The target is the biotin carboxyl carrier protein subunit of acetyl-CoA carboxylase from Gammaproteobacteria.

Target sequence: HRTHHVASHQADASSGTVKAPMDGAIVEVRVQAGEHVSKGQLLLVLEAMKMEQPLTAGIDGIIKHVRVMAGDQVRNRQVLLEIE

Starting antibody Fv, numbered sequentially along each chain: VH: DVQLQESGPSLVKPSQTLSLTCSVTGDSIRNNLWSWIRKFPGNRLEYMGFVNSAGRTGYNPSLKSRISITRDTSKNQYYLDLNSVTTEDTATYYCANNGLAYWGQGTLVTVSA VL: DIVLTQSPATLSVTPGNSVSLSCRASQSIDDFLHWYQQKSHESPRLLIKYADQLASGIPSRFSGSGSGTDFTLSINSVETEDFGMYFCQQSYDSPLTFGGGTKLEIK

Every structure, gain, loss and neutral effect described here is a computational estimate, not a measurement.

The first mutant changes VL Ser91 to Lys and VL Tyr92 to Phe, both in CDR-L3. In the starting design, the initial incumbent, the serine grazes target Ala33 and the tyrosine rests on target His65. The pair is predicted to impair binding. No reliable bound structure emerges, so crowding by the long, charged lysine cannot be distinguished from loss of the tyrosine hydroxyl as a cause. Neither mutation is kept.

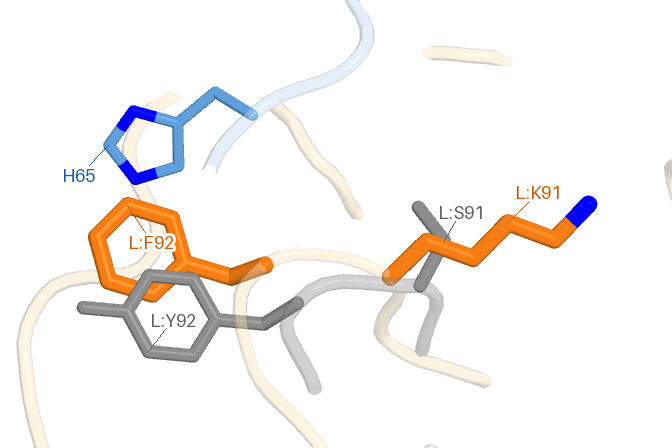
VL Tyr92 to Phe and VL Ser91 to Lys near target His65, with old side chains in gray, new ones in orange and target residues in blue. Dashes in these pictures mark polar contacts in a single prediction; the text follows the consensus of the predictions, so the two can differ.

VH Gly99, in CDR-H3, makes only marginal contact with target Met69. When it is changed to Ser, predicted affinity rises sharply. The serine packs against Met69, and new contacts appear elsewhere: VH Leu33 meets target Glu35, VH Asn98 makes a backbone hydrogen bond to target Gln32, and VL Asp93 forms a salt bridge with target Lys64. In this background, a small side chain may both fill a gap and steady a flexible loop. This mutant becomes the incumbent.

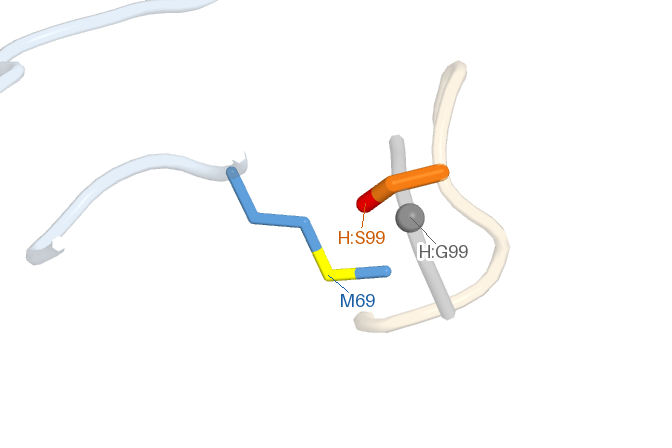
VH Gly99 to Ser beside target Met69.

The next mutant combines VH Asn52 to Tyr in CDR-H2 with VL Tyr50 to Val in CDR-L2. The asparagine hydrogen bonds to target Glu35 and the backbone of target His36. The tyrosine lies along target Val66 through Met69, hydrogen bonding to the backbone there. This mutant is expected to be a much weaker binder and is discarded. Its placement on the target is uncertain. A bulky ring may not fit the asparagine's polar site, and valine has neither the reach nor the hydroxyl of tyrosine, so either mutation could be responsible.

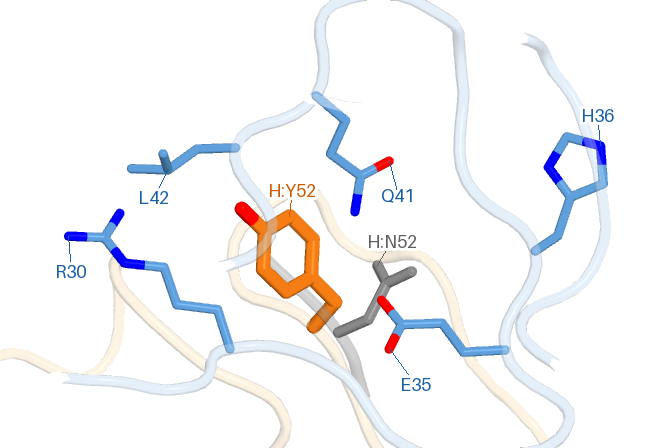
VH Asn52 to Tyr, overlaid on the earlier design's pose, with target Arg30, Glu35, His36, Gln41 and Leu42.

VL Lys49 to Val alters a framework residue that lies against target Met69 and forms a salt bridge with target Asp72. The mutation is predicted to be very harmful, and the model settles on no clear binding mode. Lysine offers a long aliphatic stem to the methionine and a positive tip to the aspartate. Short, uncharged valine probably fills neither role, and the lysine stays.

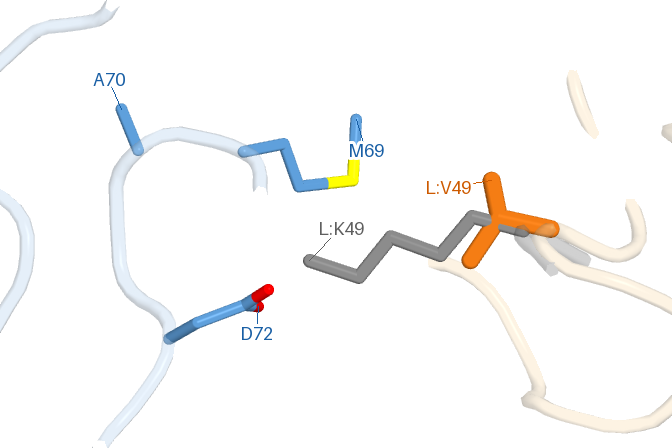
VL Lys49 to Val with target Met69, Ala70 and Asp72.

Four mutations then enter together: VH Ala54 to Leu, VH Asn98 to Gln, VL Asp30 to Glu and VL Phe32 to Leu. The alanine (CDR-H2) and aspartate (CDR-L1) have no consistent target partner. The asparagine hydrogen bonds to target Val29, Val31 and Gln32, and the phenylalanine (CDR-L1) covers target His65 and Arg67. The combination is predicted to improve binding and becomes the incumbent.

VH Leu54 now reaches target Gln41, and VL Glu30 forms a salt bridge with Arg67, while VL Leu32 retains only His65. VH Gln98 packs on Val29 and hydrogen bonds to Gln32 and the Val31 backbone. Nearby, VH Leu33 shifts from target Glu35 to Arg30 and Val31, VL His34 gains contact with target Met69, and VL Tyr50 loses its bond to target Val66. Longer side chains reaching new partners plausibly explain the gain, though no single mutation can be credited.

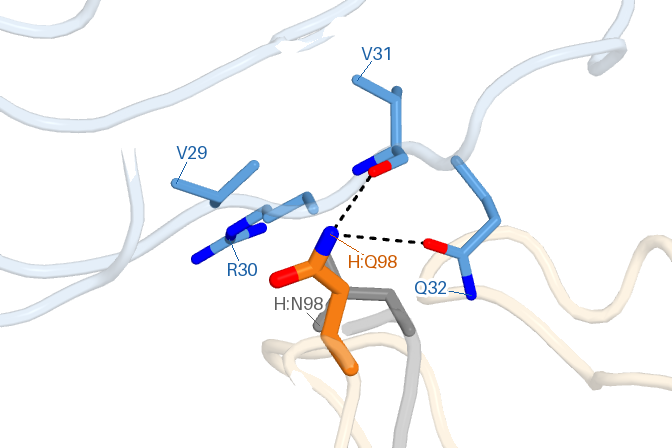
VH Asn98 to Gln with target Val29, Arg30, Val31 and Gln32.

VH Phe50 to Tyr is paired with VL Tyr92 to Leu. The phenylalanine, in CDR-H2, touches target Gln32 and Glu35, while the tyrosine packs against target His65 and makes a backbone hydrogen bond to it. By the score, this mutant is far inferior to the incumbent. VH Tyr50 keeps only the Glu35 contact, and VL Leu92 still touches His65 but without the hydrogen bond. An added hydroxyl at one site or a missing ring at the other may disturb the fit. Both are dropped.

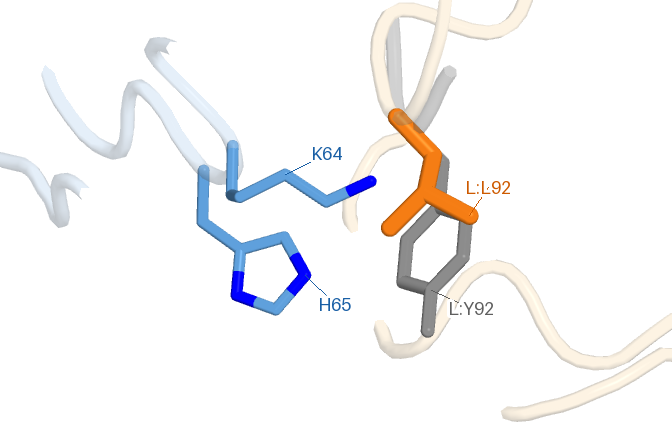
VL Tyr92 to Leu with target Lys64 and His65.

Another mutant carries VH Ser99 to Thr, at the contact with target Met69, and VL Ser91 to Tyr, where the serine just brushes target Ala33. Predicted affinity falls steeply, and both serines are retained. The threonine still meets Met69, the new tyrosine contacts target Gln32 and Val66, and VL Tyr50 gains a bond to the Met69 backbone. These added contacts do not explain the loss, although larger side chains may strain a closely fitted region.

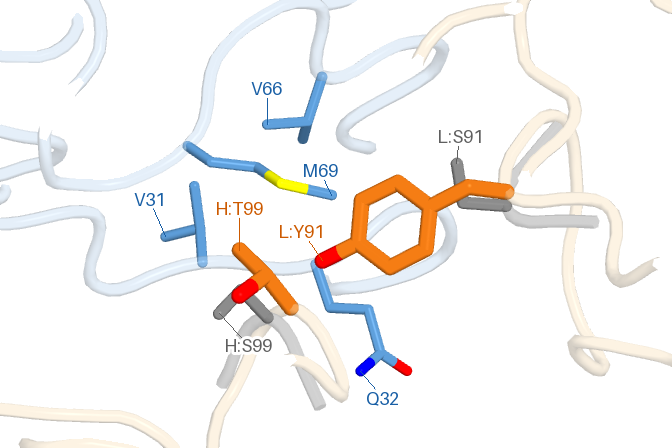
VL Ser91 to Tyr and VH Ser99 to Thr with target Val31, Gln32, Val66 and Met69.

VH Asn32 to Arg, in CDR-H1, is tested with VL Ser94 to Ala, in CDR-L3. The asparagine skims target Val29 and Arg30, and the serine skims target Ala33 and Gly34. Predicted affinity is essentially unchanged, so the incumbent stands. The arginine forms a salt bridge with target Glu28, VL Asp93 pairs with target Lys64, and the alanine remains peripheral. However, VH Asn52 loses its packing on target Glu35 and VL Leu96 loses target Gln32. The gains and losses may cancel, or the new salt bridges may simply be worth little.

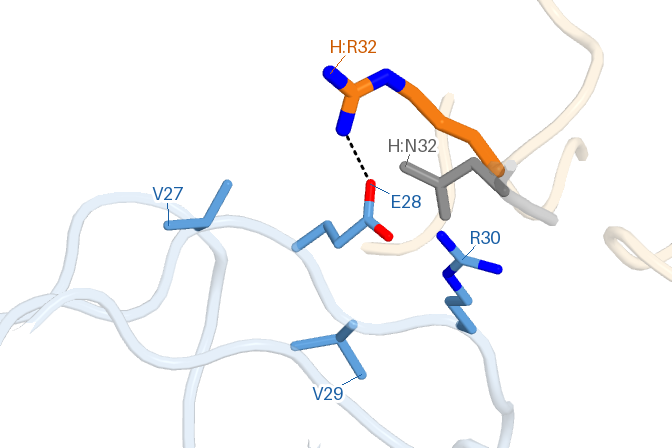
VH Asn32 to Arg with target Val27, Glu28, Val29 and Arg30.

VL Ser94 to Ala is also made alone, at the same light contact with target Ala33 and Gly34. It is predicted to be harmless but brings no advantage and is not adopted. Alanine sits much as serine does, suggesting that the hydroxyl is dispensable and that VH Arg32 in the preceding mutant also has little net effect.

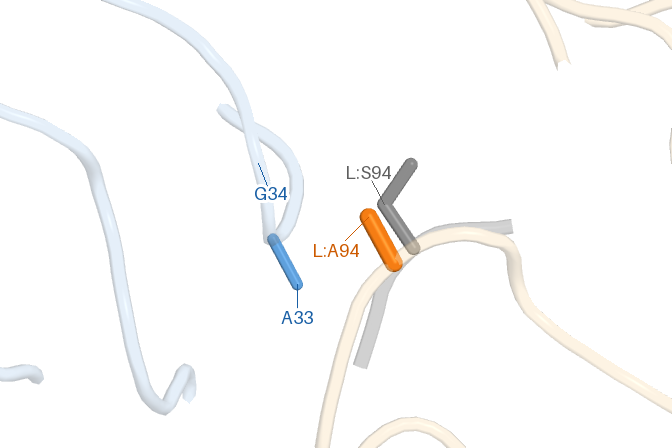
VL Ser94 to Ala beside target Ala33 and Gly34.

A mutant confined to VL changes Leu32 to Ile, Tyr50 to Asn, Ser94 to Ile and Leu96 to Ile. The original residues respectively contact target His65, the target stretch from Arg67 to Met69, the edge of target Ala33 and Gly34, and target Gln32. The set is predicted to impair binding severely and is rejected. VL Ile32 and Ile96 keep their partners, and VL Ile94 packs on Gly34. VL Asn50 hydrogen bonds to the Arg67 backbone but loses the ring's broad packing, which is the likeliest cause, though it is not isolated.

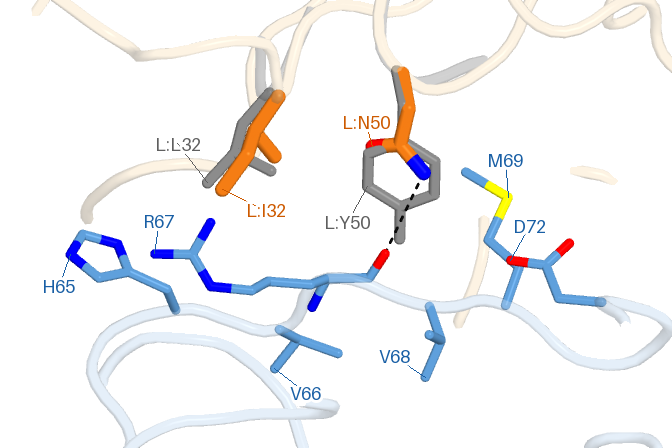
VL Tyr50 to Asn and VL Leu32 to Ile with target His65 through Met69 and Asp72.

VH Phe50 to Ile and VL Leu32 to Gly replace residues that rest, respectively, on target Gln32 and Glu35 and on target His65. The result is expected to be a far weaker binder, and no dependable complex is modelled. Both mutations remove nonpolar surface, and glycine may also loosen CDR-L1. Neither is carried forward.

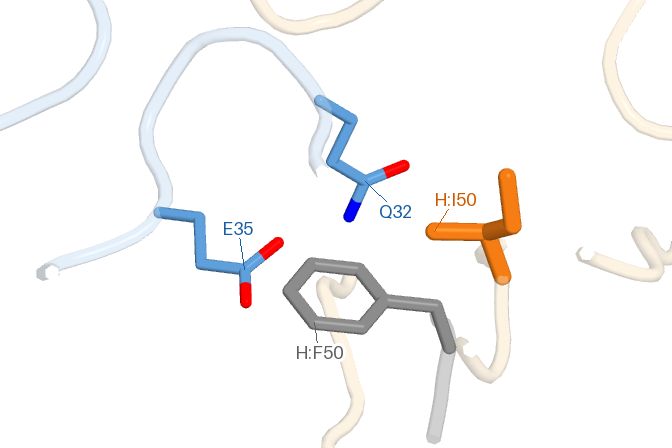
VH Phe50 to Ile with target Gln32 and Glu35.

The following mutant combines VH Asn52 to Asp, VH Ser99 to Leu, VL Lys49 to Pro and VL Leu96 to Ile. The asparagine hydrogen bonds to target Glu35, the serine and lysine touch target Met69, the lysine also pairs with target Asp72, and the leucine contacts target Gln32. Predicted affinity drops greatly, and the incumbent is retained. Without a trustworthy pose, the reasons are conjectural. Aspartate would place a negative charge beside Glu35, and proline removes the lysine whose replacement alone is already predicted to be costly.

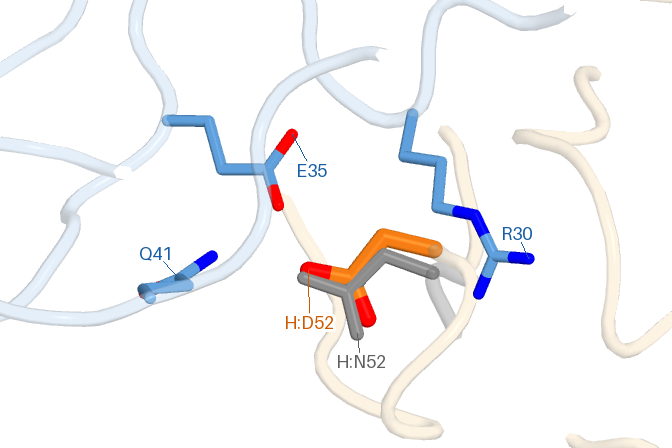
VH Asn52 to Asp with target Arg30, Glu35 and Gln41.

VL His34 to Trp enlarges a CDR-L1 side chain that lies against target Met69. This mutant is inferior by the score and is not kept. The tryptophan maintains the contact, but VL Tyr50 exchanges its bond to the target Val68 backbone for bonds to the Met69 backbone and target Asp72. VL Leu32 also loses target His65. The larger ring appears to displace its neighbors from a more favorable arrangement.

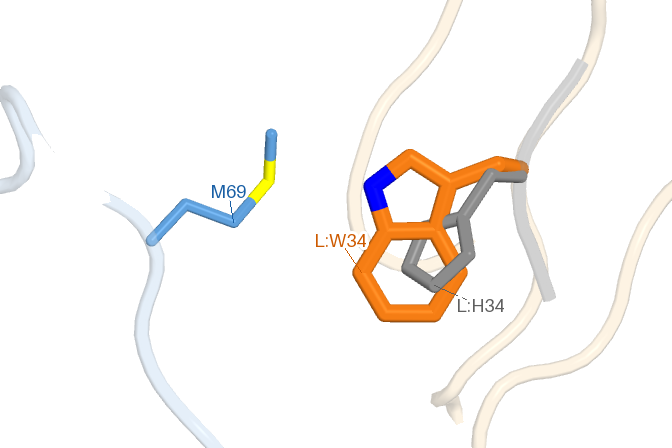
VL His34 to Trp beside target Met69.

VH Ser53 to Asn and VH Arg56 to Met, both in CDR-H2, accompany VL His34 to Phe and VL Tyr50 to Arg. The serine grazes target Arg30, and the arginine grazes target His36 and Gln41. The histidine contacts target Met69, and the tyrosine spans target Arg67 to Met69. Together the mutations are predicted to be strongly harmful, and all are dropped.

VH Asn53 packs on Arg30, VH Met56 finds no lasting partner, and VL Phe34 keeps Met69. VL Arg50 bonds to the Arg67 backbone and forms a salt bridge with target Asp72, while VL Asp93 pairs with target Lys64. The tyrosine's packing is again absent, and the new charge pairs may be a poor substitute for it.

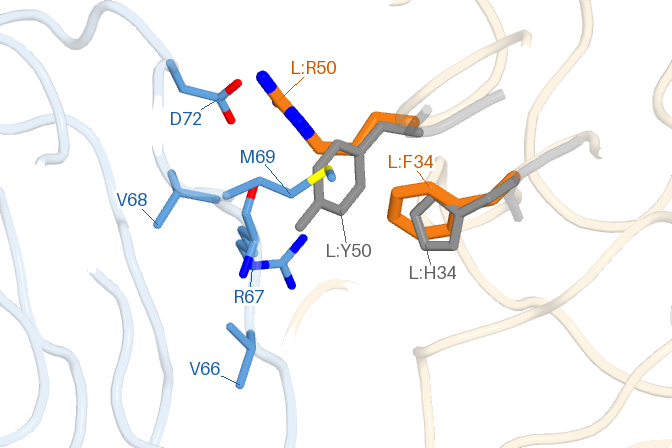
VL Tyr50 to Arg and VL His34 to Phe with target Val66 through Met69 and Asp72.

VH Gln98 to Asn and VH Ser99 to Gly restore the starting CDR-H3. The glutamine engages target Val29, Val31 and Gln32, and the serine touches target Met69. The mutant is roughly level with the incumbent by the score and does not replace it. The asparagine hydrogen bonds to the Val29 and Val31 backbone, while the glycine scarcely reaches Met69. Either amide apparently suits this site. The serine's earlier benefit seems to depend on context, with VH Leu54, VL Glu30 and VL Leu32 together sufficient to sustain the predicted gain.

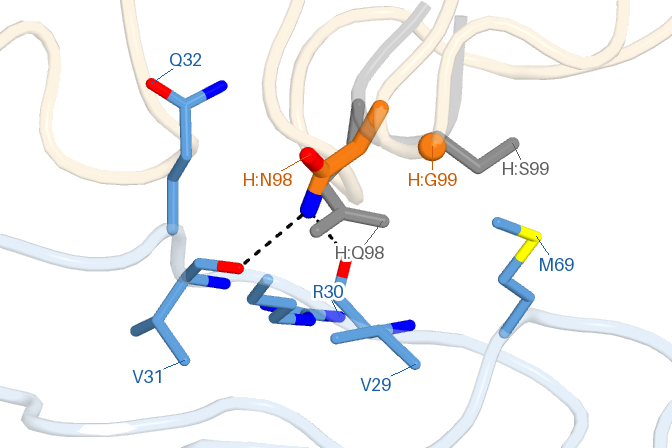
VH Gln98 to Asn and VH Ser99 to Gly with target Val29 through Gln32 and Met69.

VH Asn52 to Gly is combined with VL Tyr92 to Leu, altering the residues that hydrogen bond to and pack against target Glu35 and His65, respectively. This mutant is expected to bind much more weakly and is set aside. The glycine makes no stable contact, and the leucine touches His65 without the backbone bond. VH Leu54 loses target Gln41, VH Gln98 loses its bond to target Val31, and VL Leu32 leaves His65. New contacts from VH Tyr47 to target Gln32 and from VL Tyr50 to target Met69 and Asp72 apparently do not compensate. The pattern suggests a shift across the interface, to which either mutation may contribute.

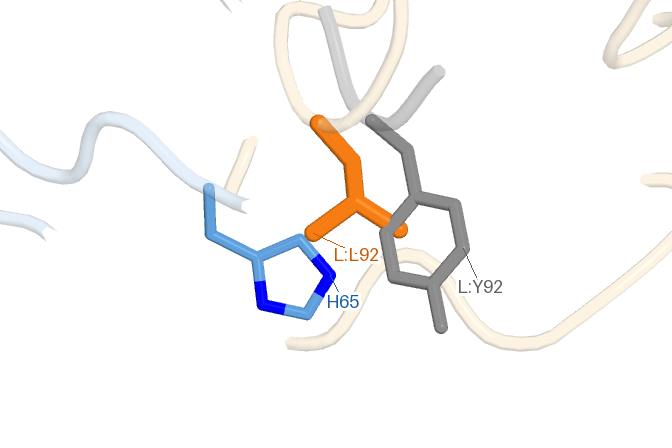
VL Tyr92 to Leu beside target His65.

VH Arg56 to Asn shortens a side chain that only fringes target His36 and Gln41. The predicted effect on binding is neutral, and the incumbent is unchanged. The asparagine has no persistent target contact, so the arginine's length and charge probably contribute little.

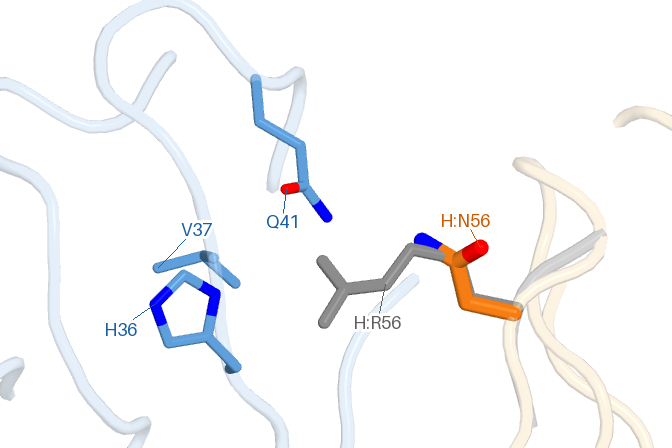
VH Arg56 to Asn near target His36, Val37 and Gln41.

VL Asp93 to Glu and VL Leu96 to Tyr both fall in CDR-L3. In the incumbent, the aspartate has no regular target partner and the leucine rests on target Gln32. The pair is predicted to be helpful, and this mutant becomes the incumbent. The glutamate only brushes target Ala33, whereas the tyrosine keeps the Gln32 contact and adds a hydrogen bond to the Ala33 backbone. A ring that both packs and hydrogen bonds is the more plausible source of the gain, although neither mutation is tested alone.

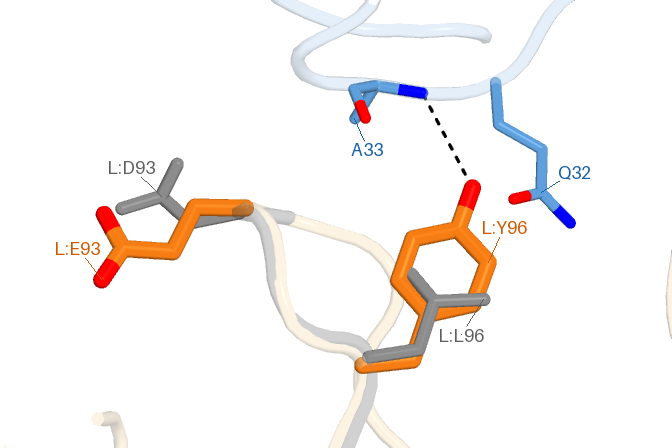
VL Leu96 to Tyr and VL Asp93 to Glu with target Gln32 and Ala33.

This mutant is the best design overall, with a confidently modelled interface and a predicted affinity far above that of the start. It carries VH Leu54, Gln98 and Ser99, together with VL Glu30, Leu32, Glu93 and Tyr96.

Final sequence: VH: DVQLQESGPSLVKPSQTLSLTCSVTGDSIRNNLWSWIRKFPGNRLEYMGFVNSLGRTGYNPSLKSRISITRDTSKNQYYLDLNSVTTEDTATYYCANQSLAYWGQGTLVTVSA VL: DIVLTQSPATLSVTPGNSVSLSCRASQSIEDLLHWYQQKSHESPRLLIKYADQLASGIPSRFSGSGSGTDFTLSINSVETEDFGMYFCQQSYESPYTFGGGTKLEIK

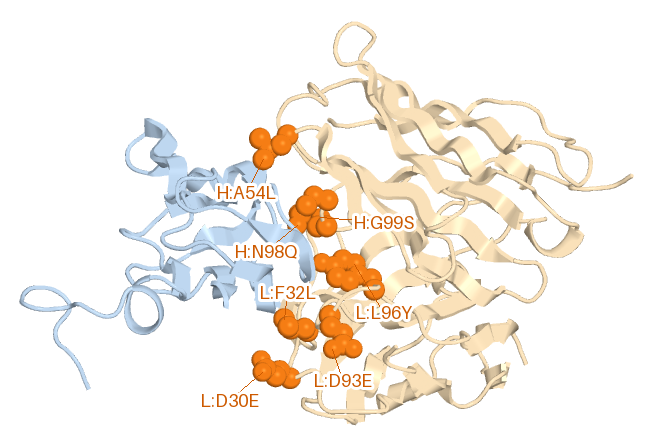
The final complex, with the target in pale blue, the binder in pale orange and side chains that differ from the start as orange spheres.

The predictions favor a binder that engages two stretches of this target. Along target Val29 to Glu35, they favor hydrogen bonding supported by nonpolar packing. This means an amide at VH position 98 for the target backbone, neutral VH Asn52 and aromatic VH Phe50 at Glu35, and tyrosines at VH position 47 and VL position 96 around Gln32. VH Asn31 and Leu33 cover target Arg30, and VH Leu54 extends the contact to target Gln41.

Along target His65 to Asp72, the favored arrangement has VL Tyr92 and Leu32 at His65, VL Glu30 opposite Arg67, and the ring of VL Tyr50 across Arg67 to Met69. VL His34 and a small residue at VH position 99 flank Met69, while VL Lys49 supplies both packing on Met69 and a positive charge for Asp72. VH position 56 and VL position 94 tolerate the modest substitutions tested alone.

The clearest changes to avoid are loss of VL Lys49 and tryptophan at VL position 34. The predictions also disfavor replacing VH Phe50, VH Asn52, VL Tyr50 or VL Tyr92, or enlarging VL Ser91, although that evidence comes only from combined mutations. Additional salt bridges are not by themselves enough to raise predicted affinity.